# Mutating a minibinder against a DUF7660 protein

The target is a DUF7660 domain-containing protein from Bacillales.

Target sequence: MNTKNIENREEFISFIDELKKDLFANKTEWENLTLEDYLEAIKGWMEDTNSLPSNPNWSTFAEILMSGKFYE

Starting binder: SDDFPDPILDALADALDEFQAAYAPFMAGRQARQRARAAGDPEGAEPSRQSRANSRRFFRALRRVLTLILFPEYLPNQ

Structure prediction before any mutation:
């Protein structure tokens, strides 16, 4: 799943649909499988990353959601 | 497999609007704390009351988006 070049709401909805399917199909690849673990991972990632702009776009929000899959 | 159900899409649109709106106030606080750390200012690196409120708003909105898309078992029964 690619977080880049998401240019509108409709493409973002498609991205989150893919993210949902990935959680269902590939749980062993996910670091975080509960809502609480996922939220804590995103919090940590957002504090640690240098990639977040002041002026966000849809790809910014997709990257935030994707960080919950892989971050500890 | 496919598209989200229509009632979920309506709720998701509202949640995404709030998530997007809450981002800039949250990031302003984060950026202020990062600048204070770089300047060696430990008091400025602590979150203000407003910054904590902005963070609660942002993560509340994020929680709702995540619940709707990934963890629907947390939704009230309907």
């Amino acid at each position: 799943m690619n977080t880049k070049n998401i240019e509108n709401r409709e493409e973002f909805i498609s991205f989150i649909d893919e993210l949902k399917k990935d959680l269902f199909a590939n749980k062993t690849e996910w670091e975080n499988l509960t809502l609480e673990d996922y939220l804590e991972a995103i919090k940590g990632w957002m504090e640690d990353t240098n990639s977040l702009p002041s002026n966000p776009n849809w790809s910014t929000f997709a990257e935030i959601l994707m960080s919950g899959k892989f971050y500890e | 497999s496919d598209d989200f159900p229509d009632p979920i899409l309506d709720a998701l649109a509202d949640a995404l609007d709030e998530f997007q709106a809450a981002y800039a106030p949250f990031m302003a606080g984060r950026q202020a704390r990062q600048r204070a750390r770089a300047a060696g200012d430990p008091e400025g690196a602590e979150p203000s009351r407003q910054s904590r409120a902005n963070s609660r708003r942002f993560f509340r909105a994020l929680r709702r988006v995540l619940t709707l898309i990934l963890f629907p078992e947390y939704l009230p029964n309907q």

All structures and binding effects here are computed estimates that only experiments could confirm.

## Candidate 1

Problem: Identify the impact of L66F on the binding strength of the starting design.

Solution: Predicted strength is essentially unaffected. In binder helix 2, phenylalanine keeps leucine's contacts with target L35 and Y38 but trades L39 and I42 for L65, apparently an even exchange. The start remains the template, meaning the best design so far.

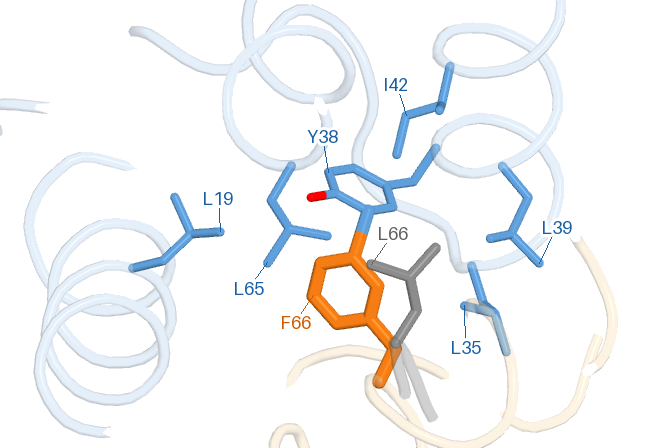
L66F near target L35, Y38 and L65, with the old side chain gray, the new one orange and target residues blue. In every panel, a dashed line is a polar contact in that particular model; only those that persist from model to model count as bonds in the text.

## Candidate 2

Problem: What's the binding verdict on L12V?

Solution: Indifferent: no real change is predicted. The shorter helix 1 side chain loses target I16, suggesting that this contact contributes little.

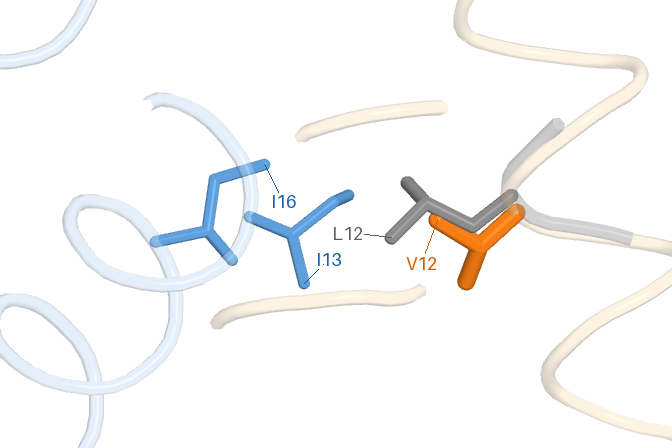
L12V beside target I13 and I16.

## Candidate 3

Problem: Is L66V an upgrade over the template for binding?

Solution: Yes, it's a predicted upgrade and becomes the template. Valine gives up target I42 but still meets L35, Y38 and L39. Its compact shape may seat helix 2 more comfortably against this hydrophobic patch.

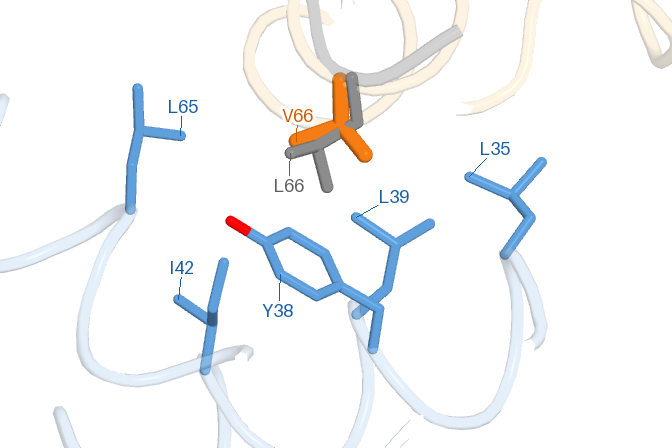
L66V among target L35, Y38, L39 and I42.

## Candidate 4

Problem: If I69Y were made, would you call the result a stronger or weaker binder?

Solution: Neither; modelled binding is comparable. Both side chains reach from helix 2 to target I16, and the larger ring finds no additional partner.

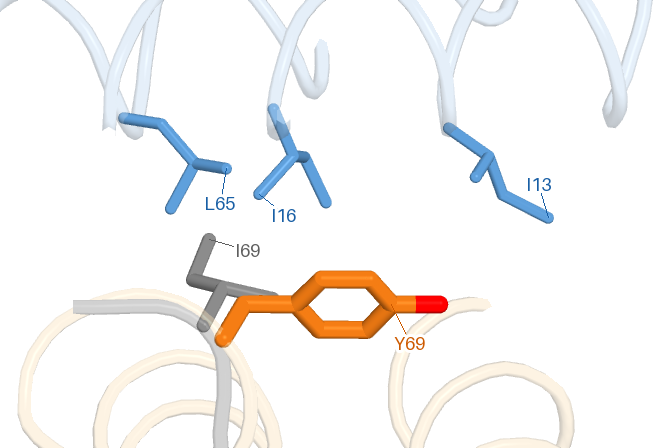
I69Y near target I13, I16 and L65.

## Candidate 5

Problem: Would you expect V66M to destabilise the complex?

Solution: Yes, it is predicted to. Methionine retains target Y38 and reaches L65 but leaves L35 and L39. A long, flexible chain probably fits here less neatly than valine.

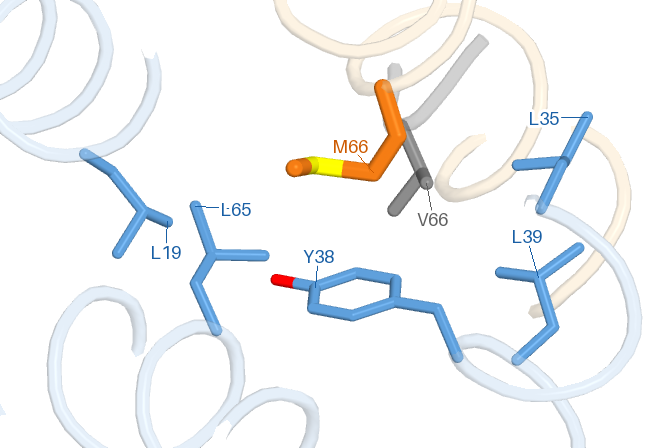
V66M among target L35, Y38, L39 and L65.

## Candidate 6

Problem: Tell me whether F71H affects binding.

Solution: It seems to: computed binding weakens. Binder F71, in the loop after helix 2, nestles among target L23, L33, T34, L35 and Y38. Histidine holds none of them steadily, perhaps because its ring is smaller and more polar.

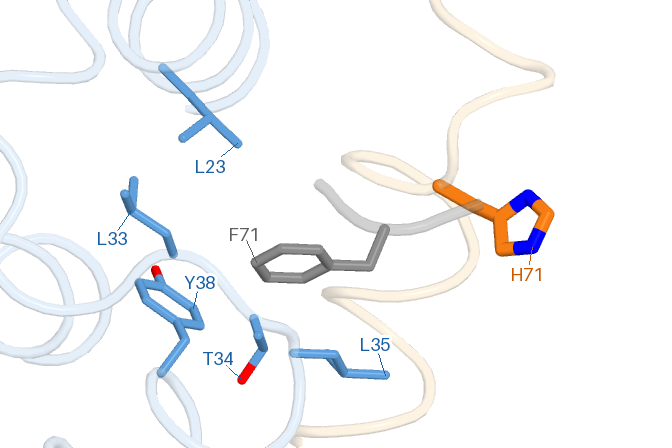
F71H with target L23, L33, T34, L35 and Y38.

## Candidate 7

Problem: Identify the impact of F71S on binding strength.

Solution: Predicted strength decreases. Small, polar serine also loses the contacts that phenylalanine makes, supporting the idea that this site needs a broad hydrophobic side chain.

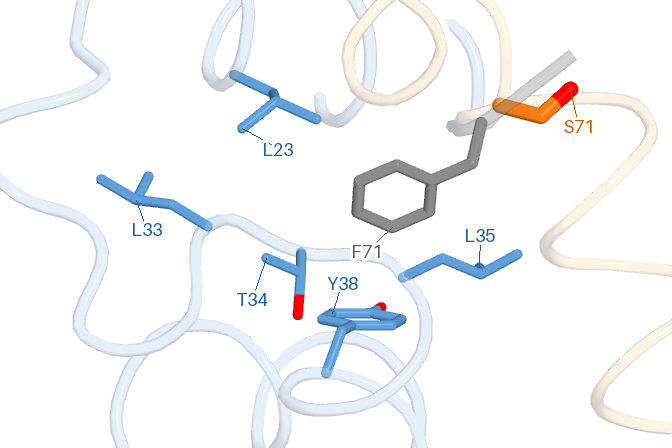
F71S with target L23, L33, T34, L35 and Y38.

## Candidate 8

Problem: What's the binding verdict on Y23F?

Solution: Unfavorable: weaker binding is expected. Removing the hydroxyl from this helix 1 tyrosine ends its hydrogen bond to the backbone of target P53. The ring keeps target P56, F61 and I64 but loses P53 and T60, so the bond may also position it.

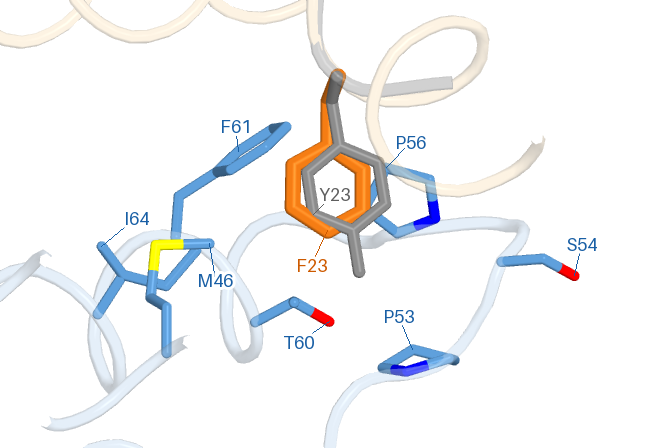
Y23F near target P53, P56, T60, F61 and I64.

## Candidate 9

Problem: Is D3N an upgrade over the template?

Solution: No, it's predicted to be a sideways move. In the binder's opening loop, D3 forms a salt bridge with target K21 but lies near negatively charged target D17. Neutral asparagine removes both attraction and repulsion, which may cancel out.

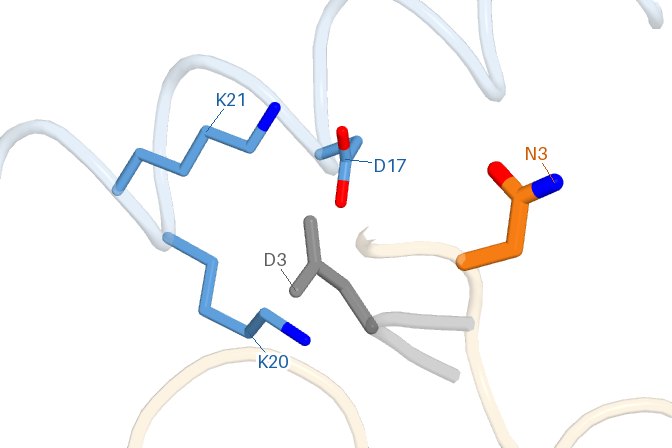
D3N beside target D17, K20 and K21.

## Candidate 10

Problem: Would F19V+F58P+R63M make a stronger or weaker binder?

Solution: Weaker, by prediction. In helix 1, V19 retains target F61. In helix 2, P58 loses target M46, while M63 loses target L35 and the salt bridge to E36. Proline can also disrupt a helix, but no single mutation can be blamed.

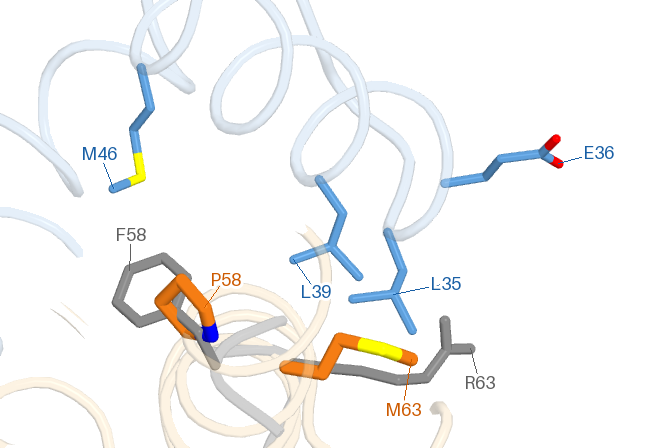
R63M and F58P with target L35, E36, L39 and M46.

## Candidate 11

Problem: Would you expect Y23F+R63V+Y74F to destabilise the complex?

Solution: Yes, the modelled complex is far less stable. Binder F23 keeps only target P56, binder V63 keeps only target L39, and F74 in the binder's closing loop just grazes target L35. Y23F is unfavorable alone, and the other losses, including the salt bridge to target E36, may compound it.

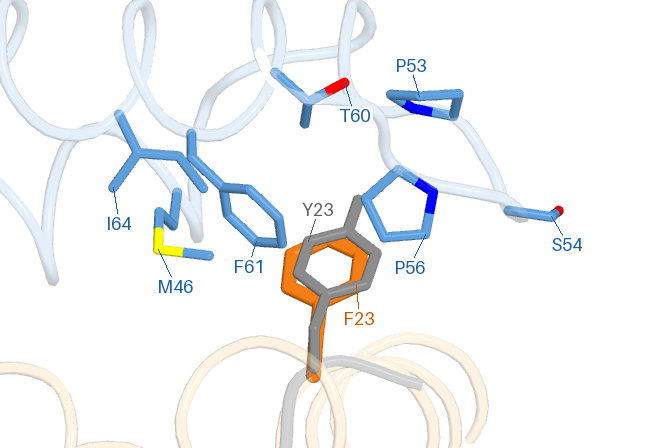
Y23F near target P53, P56 and F61.

## Candidate 12

Problem: Tell me whether L16V+L70Q+F71V affects binding.

Solution: It seems to: predicted binding weakens. In helix 1, V16 keeps target F12 and adds W58. However, binder Q70, ending helix 2, and V71 merely brush target K20, abandoning the patch around L19, L23, W30 and Y38. That lost hydrophobic packing is the likeliest cause.

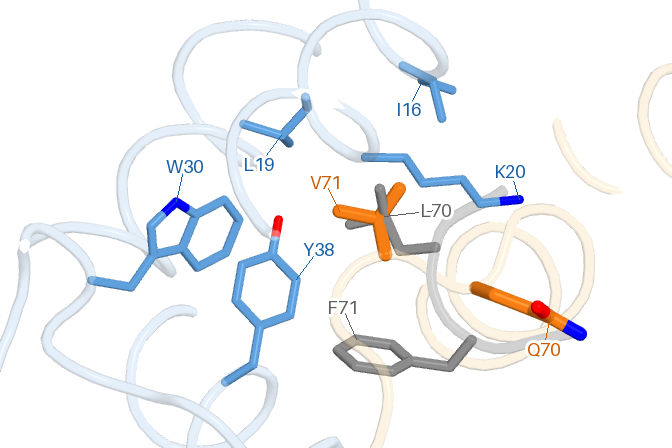
F71V and L70Q near target L19, K20, W30 and Y38, with the old binder laid onto the new pose.

## Candidate 13

Problem: Identify the impact of L16F+Q20I+Y23M on binding strength.

Solution: Computed strength decreases. Along helix 1, F16 keeps target F12, but I20 loses target W58 and M23 cannot donate tyrosine's hydrogen bond to target P53. That loss echoes Y23F, though its share here is uncertain.

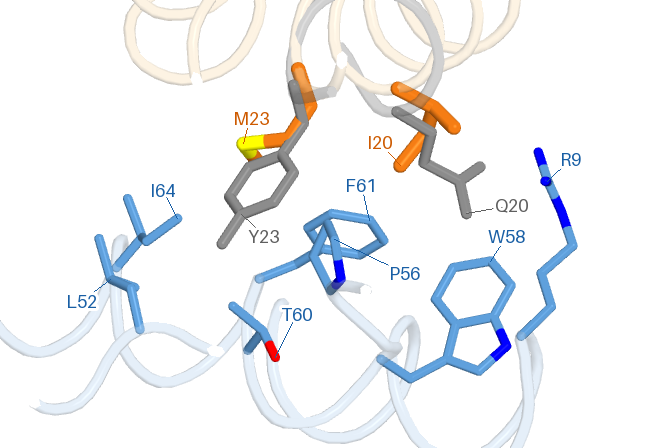
Y23M and Q20I with target P56, W58, F61 and I64.

## Candidate 14

Problem: What's the binding verdict on Q31T?

Solution: Indifferent: predicted binding hardly moves. Shortening this helix 1 side chain removes a hydrogen bond to target S54. The bond may be dispensable, or offset by gains such as a salt bridge between binder R33 and target E47.

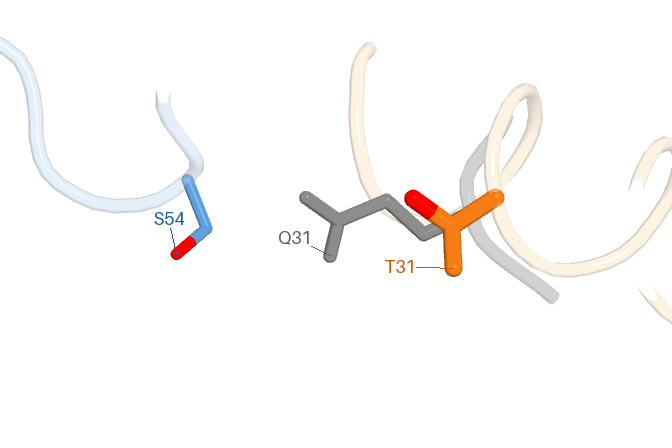
Q31T beside target S54.

## Candidate 15

Problem: Is D2T+F19L+R30L an upgrade over the template?

Solution: Yes, it's a computed upgrade, and all three mutations join the template. T2 in the opening loop skims target I13 and D17, and binder L19 retains target F61. In helix 1, L30 swaps arginine's hydrogen bonds to the backbone of target M46 and T49 for packing against M46 and E47. Binder Q31 and Q34 gain hydrogen bonds to the target backbone at L52 and E47, respectively. A closer fit there may help, as may less negative charge near target D17, but the effects are not separated.

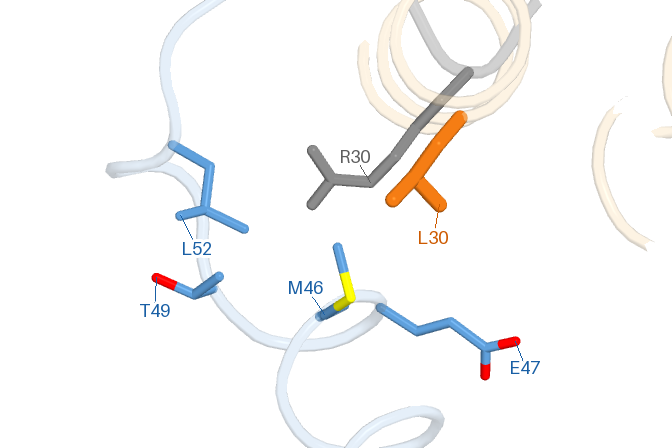
R30L with target M46, E47, T49 and L52.

## Candidate 16

Problem: Would L12F+F59Y+V66W make a stronger or weaker binder?

Solution: Far weaker, by prediction. Binder F12 scarcely reaches target I16, while Y59 in helix 2 keeps target K43 and adds M46. Binder W66 gains target L19 and W30 but loses L39. Its bulk may shift the binder, whose F4 leaves target I16 and K20, though any of the three could contribute.

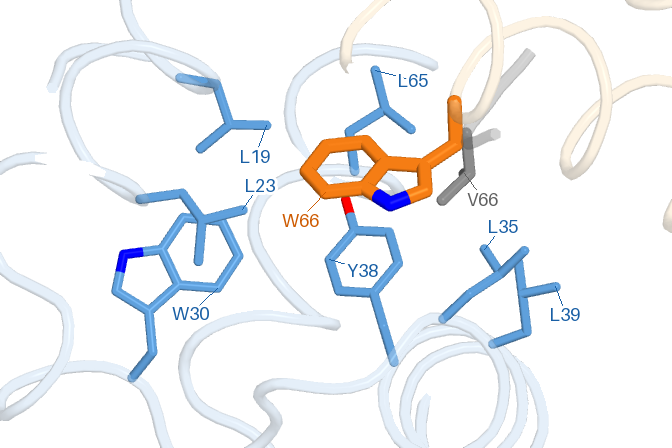
V66W among target L19, W30, L35, Y38 and L39.

## Candidate 17

Problem: Would you expect T2L+T67V+Y74E to destabilise the complex?

Solution: No, expected stability stays about the same. Binder L2 rests more fully on target I13 and D17, as V67 in helix 2 does on target L35, which binder E74 still touches. The extra hydrophobic contact brings no evident net benefit.

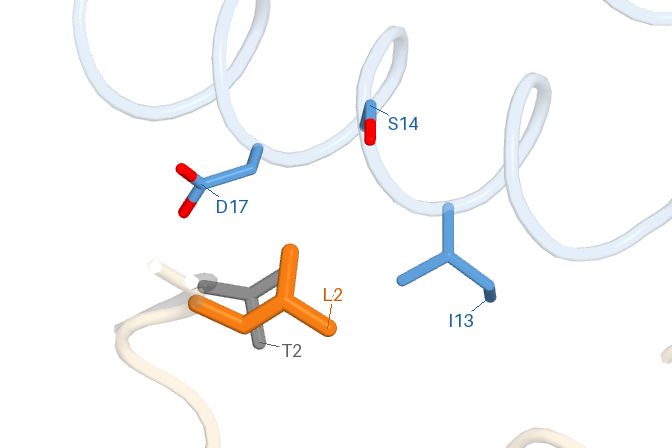
T2L beside target I13, S14 and D17.

## Candidate 18

Problem: Tell me whether D3S+F4M+R63E affects binding.

Solution: It doesn't appear to in the prediction. Binder S3 and E63 lose the salt bridges to target K21 and E36, and M4 gives up the ring's contacts with target I16, D17 and K20. The contacts do not explain this tolerance.

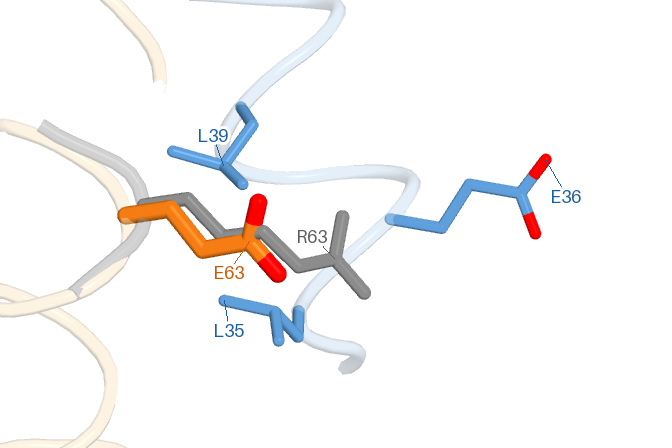
R63E beside target L35, E36 and L39.

## Candidate 19

Problem: Identify the impact of I69T on binding strength.

Solution: Predicted strength increases, and I69T joins the template. Threonine still touches target I16, while binder L12 moves from target I16 to I13 and binder L16 gains target R9 and I13. Binder L70 loses target L23 and W30. The smaller side chain may let helix 1 settle more favorably, a benefit not seen with tyrosine.

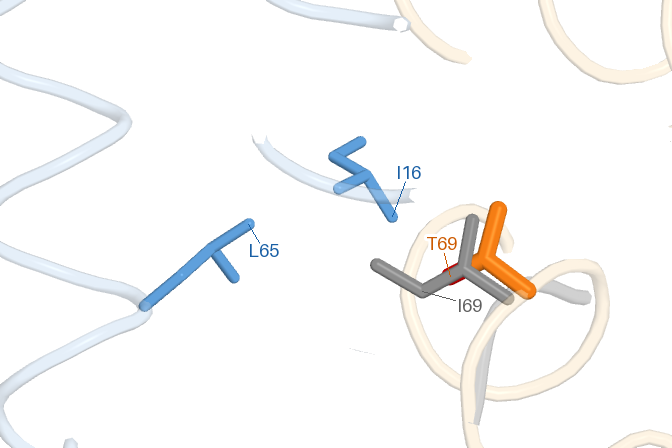
I69T near target I16 and L65.

## What the predictions favor

The best design carries D2T+F19L+R30L+L66V+I69T. It is predicted to bind far better than the start, with a confidently modelled interface.

Final binder: STDFPDPILDALADALDELQAAYAPFMAGLQARQRARAAGDPEGAEPSRQSRANSRRFFRALRRVVTLTLFPEYLPNQ

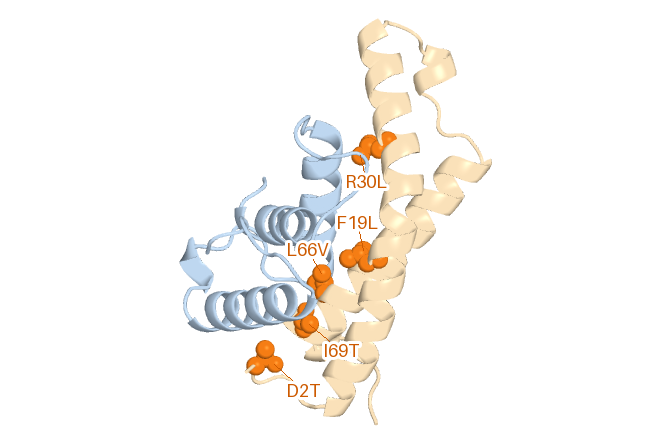
The final complex, with the target pale blue, the binder pale orange and side chains that differ from the start as orange spheres.

The predictions favor a largely hydrophobic binder face with two aromatic anchors: Y23, whose hydroxyl bonds to the backbone of target P53, and F71, which covers the patch around target L35 and Y38 alongside binder L70. Compact side chains suit helix 2, with valine at 66 and threonine at 69. Binder T2, L19 and L30 are supported only as a group, while positions 3, 12 and 31 each tolerate a substitution.

The predictions argue against removing the hydroxyl at binder position 23, putting polar residues at 71, or replacing V66 with methionine. Tryptophan at 66, proline at 58 and glutamine at 70 also deserve caution, although each is tested only in combination.